The target was the pleckstrin homology (PH) domain of insulin receptor substrate 1 from Xenopus tropicalis. Its site spanned several strands and two loops, with a patch rich in lysine and arginine beside a surface of aromatic, aliphatic and glycine residues.

Target sequence: DIKKCGYLRKQKSMRKRYFVLRCPGTRGPARLEYYENEKKFRVAEGSGGPRGVLNLEEAFGVNKRSDAKKRHLLVIYTRDGGLGVSADGEEEQDEWYQAILEVQA

The binder was an antibody Fv with a heavy chain (HC) and a light chain (LC), each numbered sequentially.

Starting design: VH: QVQLVQSGAEVKKPGASVKVSCKASGYTFDDYSINWMRQAPGQGLEWMGWIYPDSGRTTYADKFQGRVTFTLDTSISTAYMELSRLRSDDTAVYYCARTIGDEVNILAYWGQGTLVTVSS VL: DVVMTQSPLSLPVTLGQPASISCRSSQSLQVTDGHSALHWYLQKPGQSPQLLIYLVSIRASGVPDRFSGSGSGTDFTLKISRVEAEDVGVYYCMQGLQDPLTFGQGTKLEIK

Structure prediction before any mutation:
Amino acid sequence: DIKKCGYLRKQKSMRKRYFVLRCPGTRGPARLEYYENEKKFRVAEGSGGPRGVLNLEEAFGVNKRSDAKKRHLLVIYTRDGGLGVSADGEEEQDEWYQAILEVQA
Amino acid sequence: QVQLVQSGAEVKKPGASVKVSCKASGYTFDDYSINWMRQAPGQGLEWMGWIYPDSGRTTYADKFQGRVTFTLDTSISTAYMELSRLRSDDTAVYYCARTIGDEVNILAYWGQGTLVTVSS
Amino acid sequence: DVVMTQSPLSLPVTLGQPASISCRSSQSLQVTDGHSALHWYLQKPGQSPQLLIYLVSIRASGVPDRFSGSGSGTDFTLKISRVEAEDVGVYYCMQGLQDPLTFGQGTKLEIK
């Protein structure tokens, strides 16, 4: 049920996290999970859970932005919380943006 | 339930320092920035800056640069704001608040406030 | 810095009547999908501020639907369709787009 995965940096903290975009299904709603790293994701797949989860069915906005430092930002807003991340380039930013829109459709 | 509980009121003399605590519960402390604001008696709200617990990164409003320090004790999910070289116009209620949506800085959850009175 | 200007600063209202508060920013607060980083807070007497409306028009959890927000770019409005006694307090708009975060001066709503 994984649509896309990879590393992104959380906005403000600048910490890299391993993000996993999951399609809606029997295991839960459309959602964006993150883990400290890929190894933690692989271990957690069978027994643990992610460090954090953003429920995309409650998202009311997904935005691409570039700031003055030419960071490639992706911002997601939900009622329960929000998430800002930066990609390493415009192509990666667009790929994540499109993947998120597809999972919400 | 997200809660931010601040330390009690303080009375200080000019020139002293004050350290206000903000204990967080009901969420993953490391994942959200804590913003600090203050409100002088009868006045509006003034942003002082933020700290991001995951990394310890900080931003201070220019007015407070050099006098304010934000710190953390992540083992007890607590943020601290220390303001030094206090003067009478630092008398205010100090608030911590947790954001949602870092890019648009929605200050969703506020502490109850801590009155700091600076008098000789 | 983004300057936030509220009007009116004092708003006496008769119970049951509508109220309207204006907020203007010195530069656009618009983000890509048509949202703007403009949030409204209510500070009731003796209390800390509480989030009322975020991203212009989205009501925070527990906020009655008599509160509504509108606007875009630089001009924003908070409306209360029928003022109740519990609505007394100071209303602040705030821009969340860039540091330093800045608030309007506040609008004190009172029952006359």

All structures and binding outcomes were computed, and none was measured. Each variant was compared with the baseline, the best design up to that point. In the starting model, CDR-H1 and CDR-H2 faced the basic patch, CDR-H3 reached from target Lys12 across to Tyr77, and the LC lay over target Phe60 and Asn63.

Round 1 put alanine in place of HC Val104, and predicted binding was reduced. This CDR-H3 valine had rested against target Tyr77. A lone methyl group probably covered the aromatic ring less well, although the variant could not be placed reliably on the target. Valine was retained.

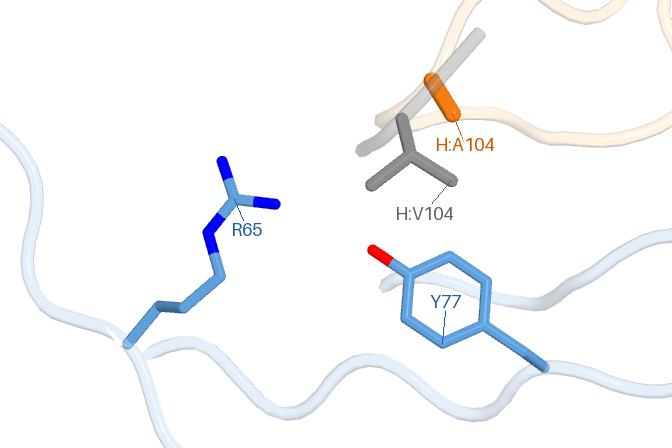
Alanine in place of HC Val104, with the old side chain gray, the new one orange, and target Arg65 and Tyr77 blue. The close-ups each come from a single predicted structure, whose polar contacts are dashed; the text counts only contacts that most of the models share.

In round 2, glutamate in place of HC Asp54 scored below the baseline. The CDR-H2 aspartate had formed salt bridges with target Arg15 and Arg17, along with packing and a backbone hydrogen bond at Arg15. The variant's pose was uncertain. Since glutamate keeps the charge but adds a methylene, the result suggested that the reach of the carboxylate mattered.

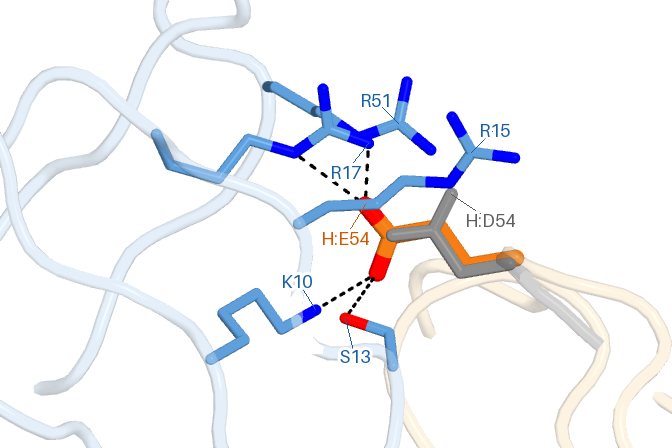
Glutamate in place of HC Asp54, with target Lys10, Ser13, Arg15, Arg17 and Arg51.

Glutamate in place of HC Trp50 made a poorer predicted binder in round 3. The indole had lain against target Lys12, and no dependable pose emerged without it. An acid might seem a natural partner for lysine, but a broad ring may have offered the lysine's long hydrocarbon stem better support.

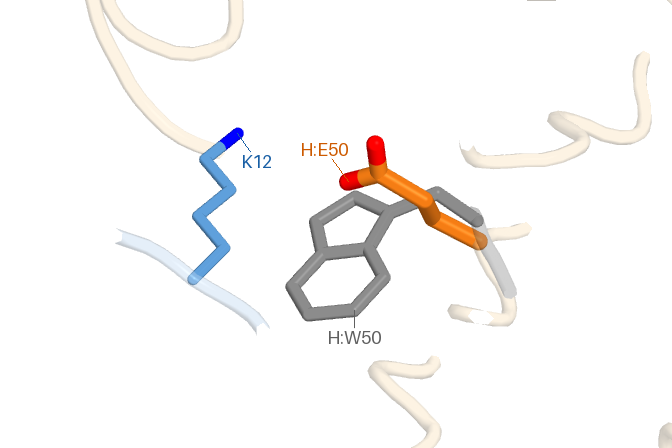
Glutamate in place of HC Trp50, with target Lys12.

Round 4 tested glycine in place of HC Ser33 and left predicted binding essentially unchanged. Serine had only grazed target Lys12, and glycine made no persistent contact. Packing also disappeared between HC Asp102 and target Lys12 and between LC Asp33 and target Asn63, at no evident cost. The edit was not adopted.

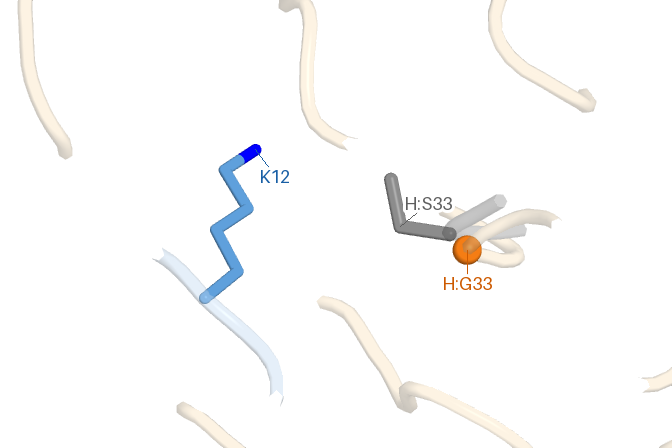
Glycine in place of HC Ser33, with target Lys12.

Round 5 combined arginine in place of HC Gly101 with tyrosine in place of HC Glu103, for a predicted loss. The glycine had brushed target Gly82. The glutamate had hydrogen-bonded to target Gln11, packed against Val75 and Arg65, and paired with the latter's charge. Two bulky residues may have crowded CDR-H3, but the new pose was unreliable and their effects could not be separated.

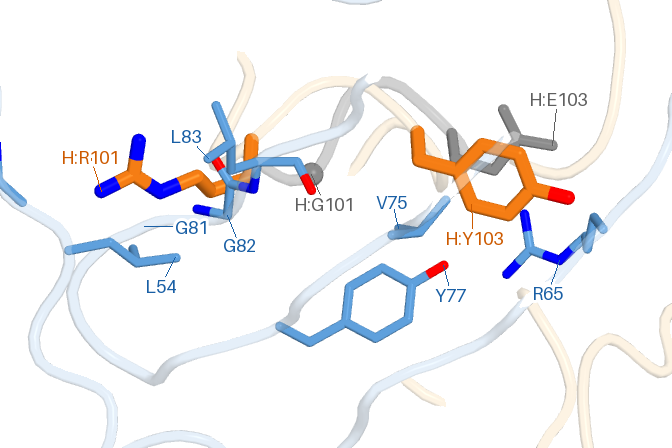
Arginine in place of HC Gly101 and tyrosine in place of HC Glu103, overlaid on the baseline pose near target Arg65, Val75, Tyr77 and Gly82.

In round 6, arginine in place of HC Asp54 and alanine in place of LC Asp33 scored far below the baseline. The variant had no trustworthy pose. The HC edit put a positive charge where aspartate had paired with target Arg15 and Arg17, making repulsion a plausible cause. The LC edit shortened a side chain that had touched target Asn63 and could also have contributed.

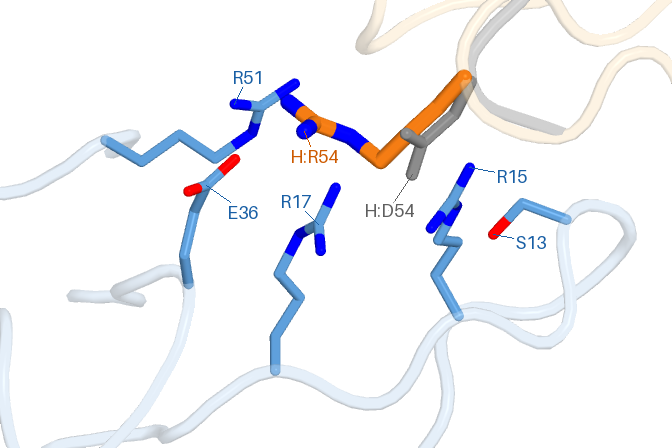
Arginine in place of HC Asp54, overlaid on the baseline pose with target Ser13, Arg15, Arg17, Glu36 and Arg51.

With glutamine in place of HC Asp54, round 7 reduced predicted binding. A neutral amide can form hydrogen bonds but cannot reproduce the salt bridges to target Arg15 and Arg17. Its own contacts remained unresolved. Taken together, the variants at this position suggested a need for both negative charge and a short side chain.

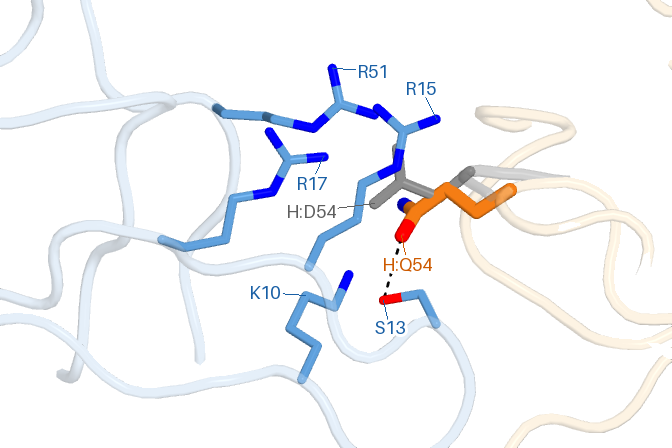
Glutamine in place of HC Asp54, with target Lys10, Ser13, Arg15, Arg17 and Arg51.

Round 8 paired phenylalanine in place of HC Tyr52 with aspartate in place of LC Tyr54 and gave a poorer predicted binder. HC Tyr52 had hydrogen-bonded to target Lys10 and lain against Lys12 and Ser13, while LC Tyr54, a framework residue, had contacted target Phe60. Losing either the HC hydroxyl or the LC ring could have been responsible, and the model did not settle on a pose.

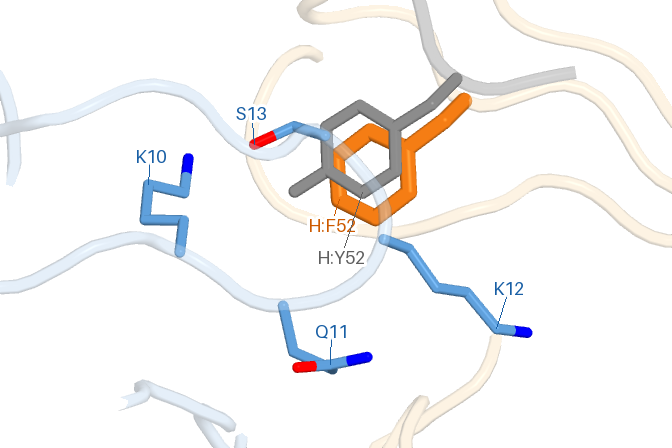
Phenylalanine in place of HC Tyr52, with target Lys10, Gln11, Lys12 and Ser13.

Tyrosine in place of HC Arg98, in round 9, was expected to hurt binding. This arginine at the base of CDR-H3 had made only marginal contact with target Asp80, and the variant's placement was uncertain, so contacts explained little. Arginine may have supported the loop or attracted the nearby acid. The starting design remained the baseline.

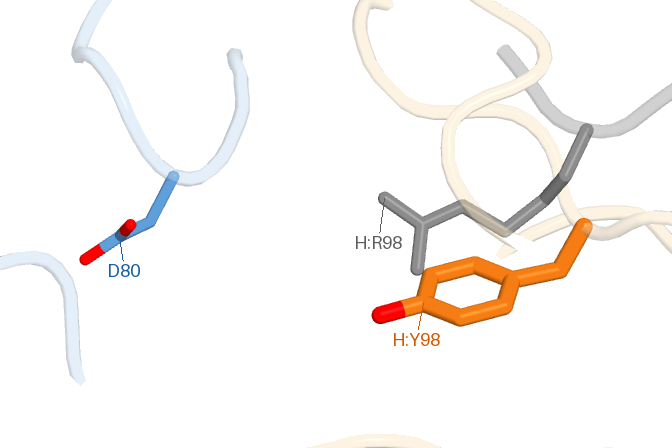
Tyrosine in place of HC Arg98, with target Asp80.

In round 10, serine in place of LC Thr32 scored about level with the baseline. Threonine had packed against target Asn63, which serine only just reached. The extra methyl group in CDR-L1 therefore seemed to contribute little in this pose. Threonine was kept.

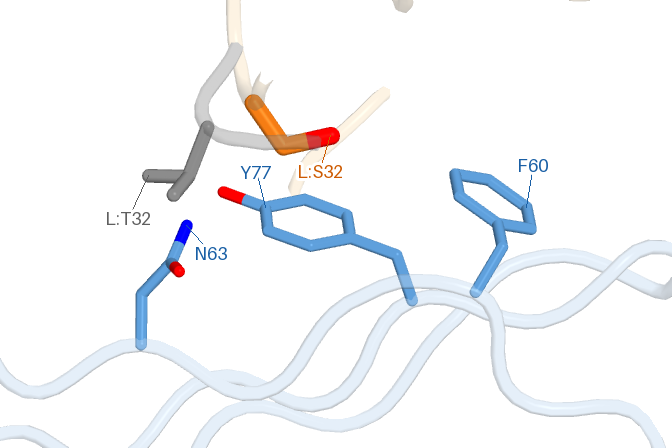
Serine in place of LC Thr32, with the earlier binder overlaid on the new pose near target Phe60, Asn63 and Tyr77.

Round 11 put valine in place of HC Glu103, and predicted binding improved. The hydrogen bond to target Gln11 and salt bridge to Arg65 gave way to packing against target Val75, Tyr77, Gly82 and Leu83. A compact hydrophobic side chain probably suited this largely nonpolar surface better than a carboxylate, which is costly to remove from water.

The pose also shifted. LC Val31 gained a backbone hydrogen bond to target Asn63 and contact with Tyr77, and LC Ile58 moved from target Phe60 to Arg79. LC Asp33 and Leu55 lost their packing against target Asn63 and Tyr77, respectively. This variant became the baseline.

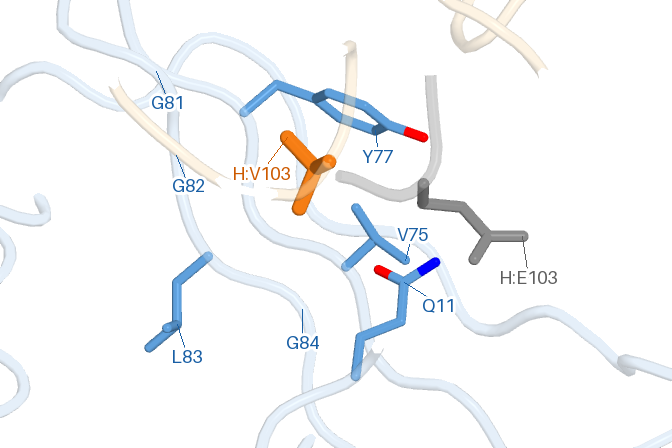
Valine in place of HC Glu103, with target Gln11, Val75, Tyr77 and Gly81 through Gly84.

Isoleucine in place of LC Val31 brought a predicted loss in round 12. Both residues made a backbone hydrogen bond to target Asn63 and sat against Tyr77, so the contacts did not explain the preference for the smaller side chain. Valine stayed.

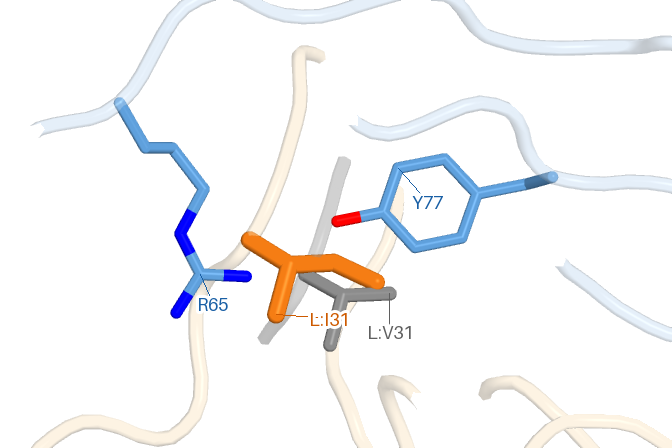
Isoleucine in place of LC Val31, with target Arg65 and Tyr77.

In round 13, isoleucine in place of HC Asp31 sharply reduced predicted binding. The CDR-H1 aspartate had formed a salt bridge with target Arg51, whereas isoleucine leaned on Gly52. Removing a polar partner from this basic patch was the likely cost. A new salt bridge between HC Asp54 and target Lys10 did not compensate, and the edit was dropped.

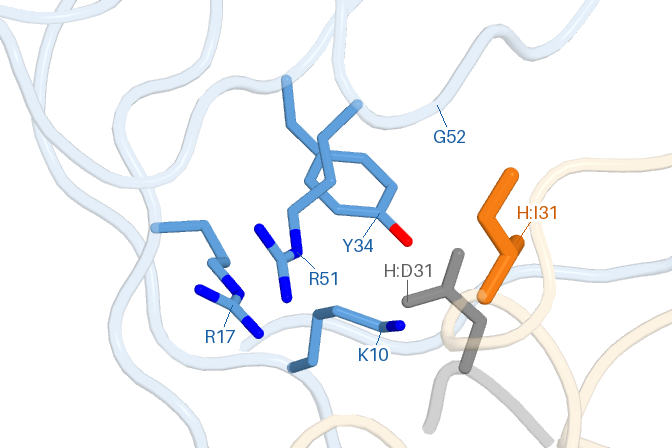
Isoleucine in place of HC Asp31, with target Lys10, Arg17, Tyr34, Arg51 and Gly52.

Round 14 combined leucine in place of HC Ile100 with proline in place of LC Asp33 and scored above the baseline. Isoleucine had packed against target Asp80, while leucine only skimmed Arg79 and Asp80. Neither residue at LC position 33 held a steady target contact. HC Asp54 gained a salt bridge to target Lys10, but that had also appeared in round 13, so the contacts offered no clear explanation. Proline may have stiffened CDR-L1, though neither edit could be credited alone. Both were carried forward.

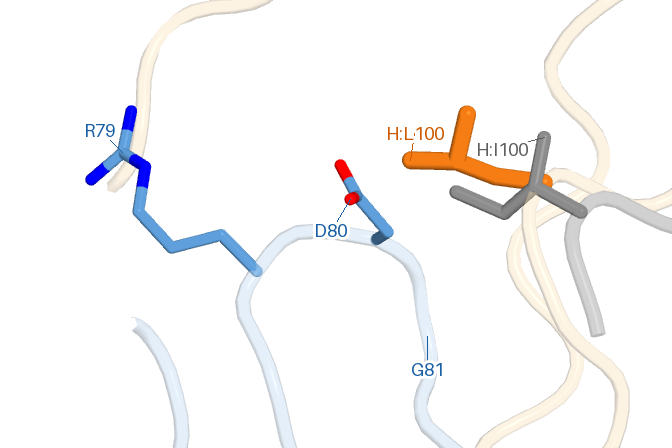
Leucine in place of HC Ile100, with target Arg79, Asp80 and Gly81.

Tryptophan in place of LC Tyr54 yielded a poorer predicted binder in round 15. In the baseline, tyrosine made only glancing contact with target Arg79, and the larger indole packed against it more fully. That added contact did not account for the loss, which may have reflected the difficulty of accommodating a bulkier ring.

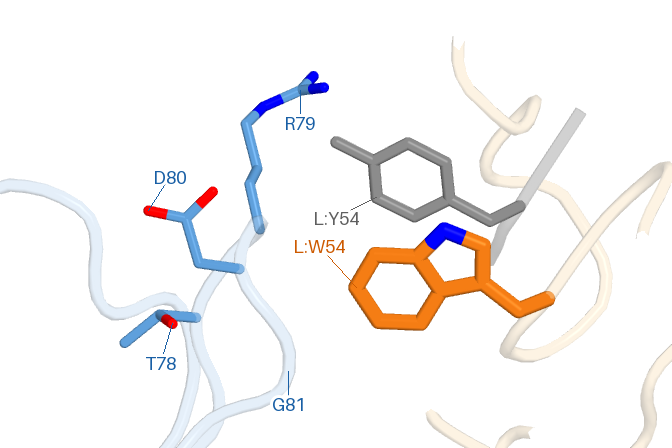
Tryptophan in place of LC Tyr54, with target Thr78, Arg79, Asp80 and Gly81.

Round 16 tried glutamine in place of LC Tyr54, and predicted binding was about the same. Glutamine hydrogen-bonded to the backbone of target Arg79, and LC Leu55 gained packing against that residue. Meanwhile, HC Arg57 came close to the like charge of target Lys69. These effects may have cancelled. A ring did not appear essential here, but the baseline kept its tyrosine.

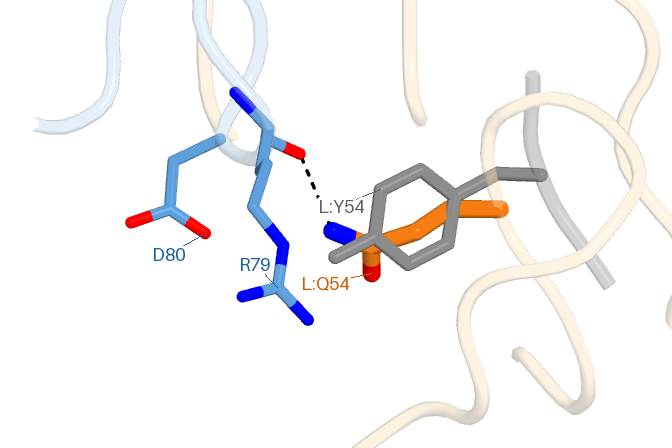
Glutamine in place of LC Tyr54, with target Arg79 and Asp80.

In round 17, asparagine in place of HC Asp31 produced a predicted gain. The salt bridge with target Arg51 was exchanged for a hydrogen bond to its backbone. Further hydrogen bonds appeared from HC Ser33 to target Lys12, from HC Arg57 to the backbone of target Gln11, and between the backbones of HC Asp102 and target Gly82. Alongside the isoleucine result, this suggested that a small polar residue mattered more here than charge. The edit joined the baseline.

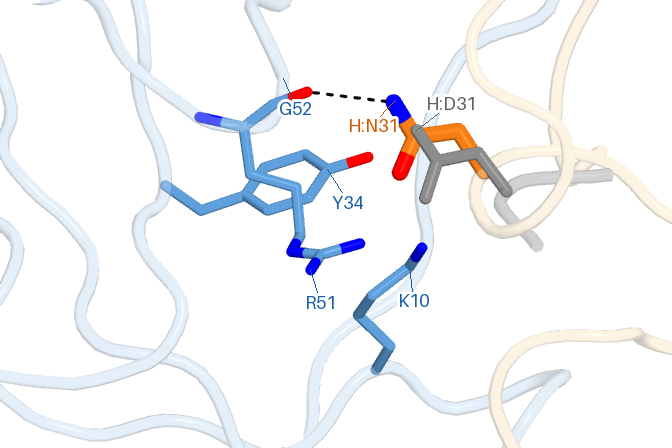
Asparagine in place of HC Asp31, with target Lys10, Tyr34, Arg51 and Gly52.

Tyrosine in place of HC Arg57 scored below the baseline in round 18. Arginine had hydrogen-bonded to the backbone of target Gln11 and Lys12 while lying along Ser13 and Met14. Tyrosine kept only the Met14 contact, and HC Asp54 lost its salt bridge to target Lys10. A rigid phenol probably could not match the flexible arginine as a donor to this loop's carbonyls, and the edit was not kept.

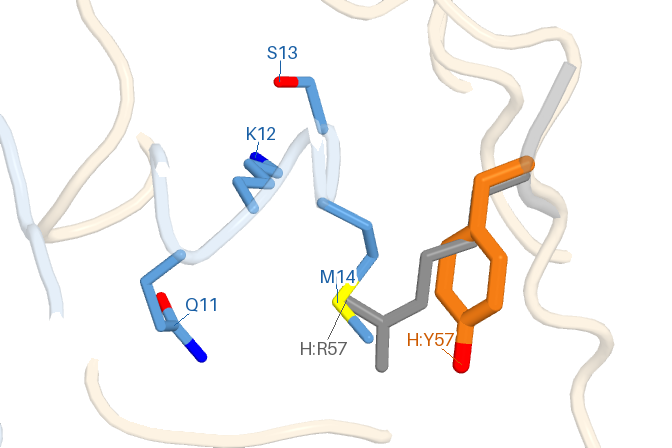
Tyrosine in place of HC Arg57, with target Gln11, Lys12, Ser13 and Met14.

The best design was that of round 17, a far better predicted binder than the start, with a confidently modelled interface. It carried asparagine in place of HC Asp31, leucine in place of HC Ile100, valine in place of HC Glu103 and proline in place of LC Asp33.

Final design: VH: QVQLVQSGAEVKKPGASVKVSCKASGYTFDNYSINWMRQAPGQGLEWMGWIYPDSGRTTYADKFQGRVTFTLDTSISTAYMELSRLRSDDTAVYYCARTLGDVVNILAYWGQGTLVTVSS VL: DVVMTQSPLSLPVTLGQPASISCRSSQSLQVTPGHSALHWYLQKPGQSPQLLIYLVSIRASGVPDRFSGSGSGTDFTLKISRVEAEDVGVYYCMQGLQDPLTFGQGTKLEIK

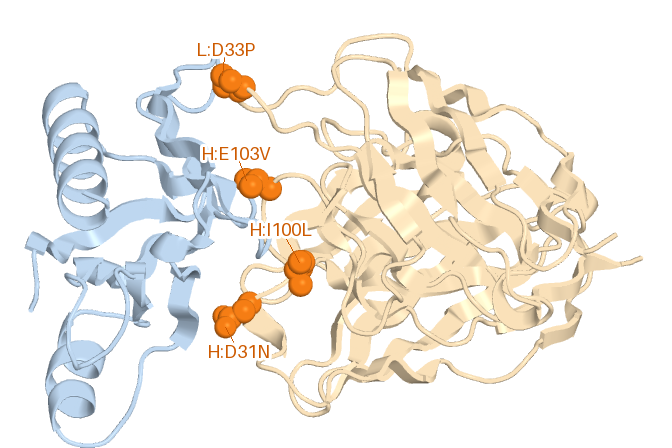
The final complex, with the target pale blue, the binder pale orange and the side chains that differ from the start as orange spheres.

At the basic patch, the predictions favored closely fitted polar contacts. These came from a short acid at HC 54 facing target Lys10, Arg15 and Arg17, arginine at HC 57 along the loop backbone, and a small amide at HC 31 beside the salt bridge from HC Asp30 to target Arg51. HC Trp50 and Tyr52 supplied aromatic packing around target Lys12. On the neighboring nonpolar surface, the predictions favored compact hydrophobic residues, with valines at HC 103, HC 104 and LC 31 gathered around target Tyr77. HC Leu100 and LC Pro33 were supported only as a pair.

The edits predicted to hurt, and so best avoided, were a longer side chain at HC 54 whether acidic or neutral, a hydrophobic residue such as isoleucine at HC 31, glutamate at HC 50, tyrosine at HC 57 or 98, alanine at HC 104, and added bulk at LC 31 or 54.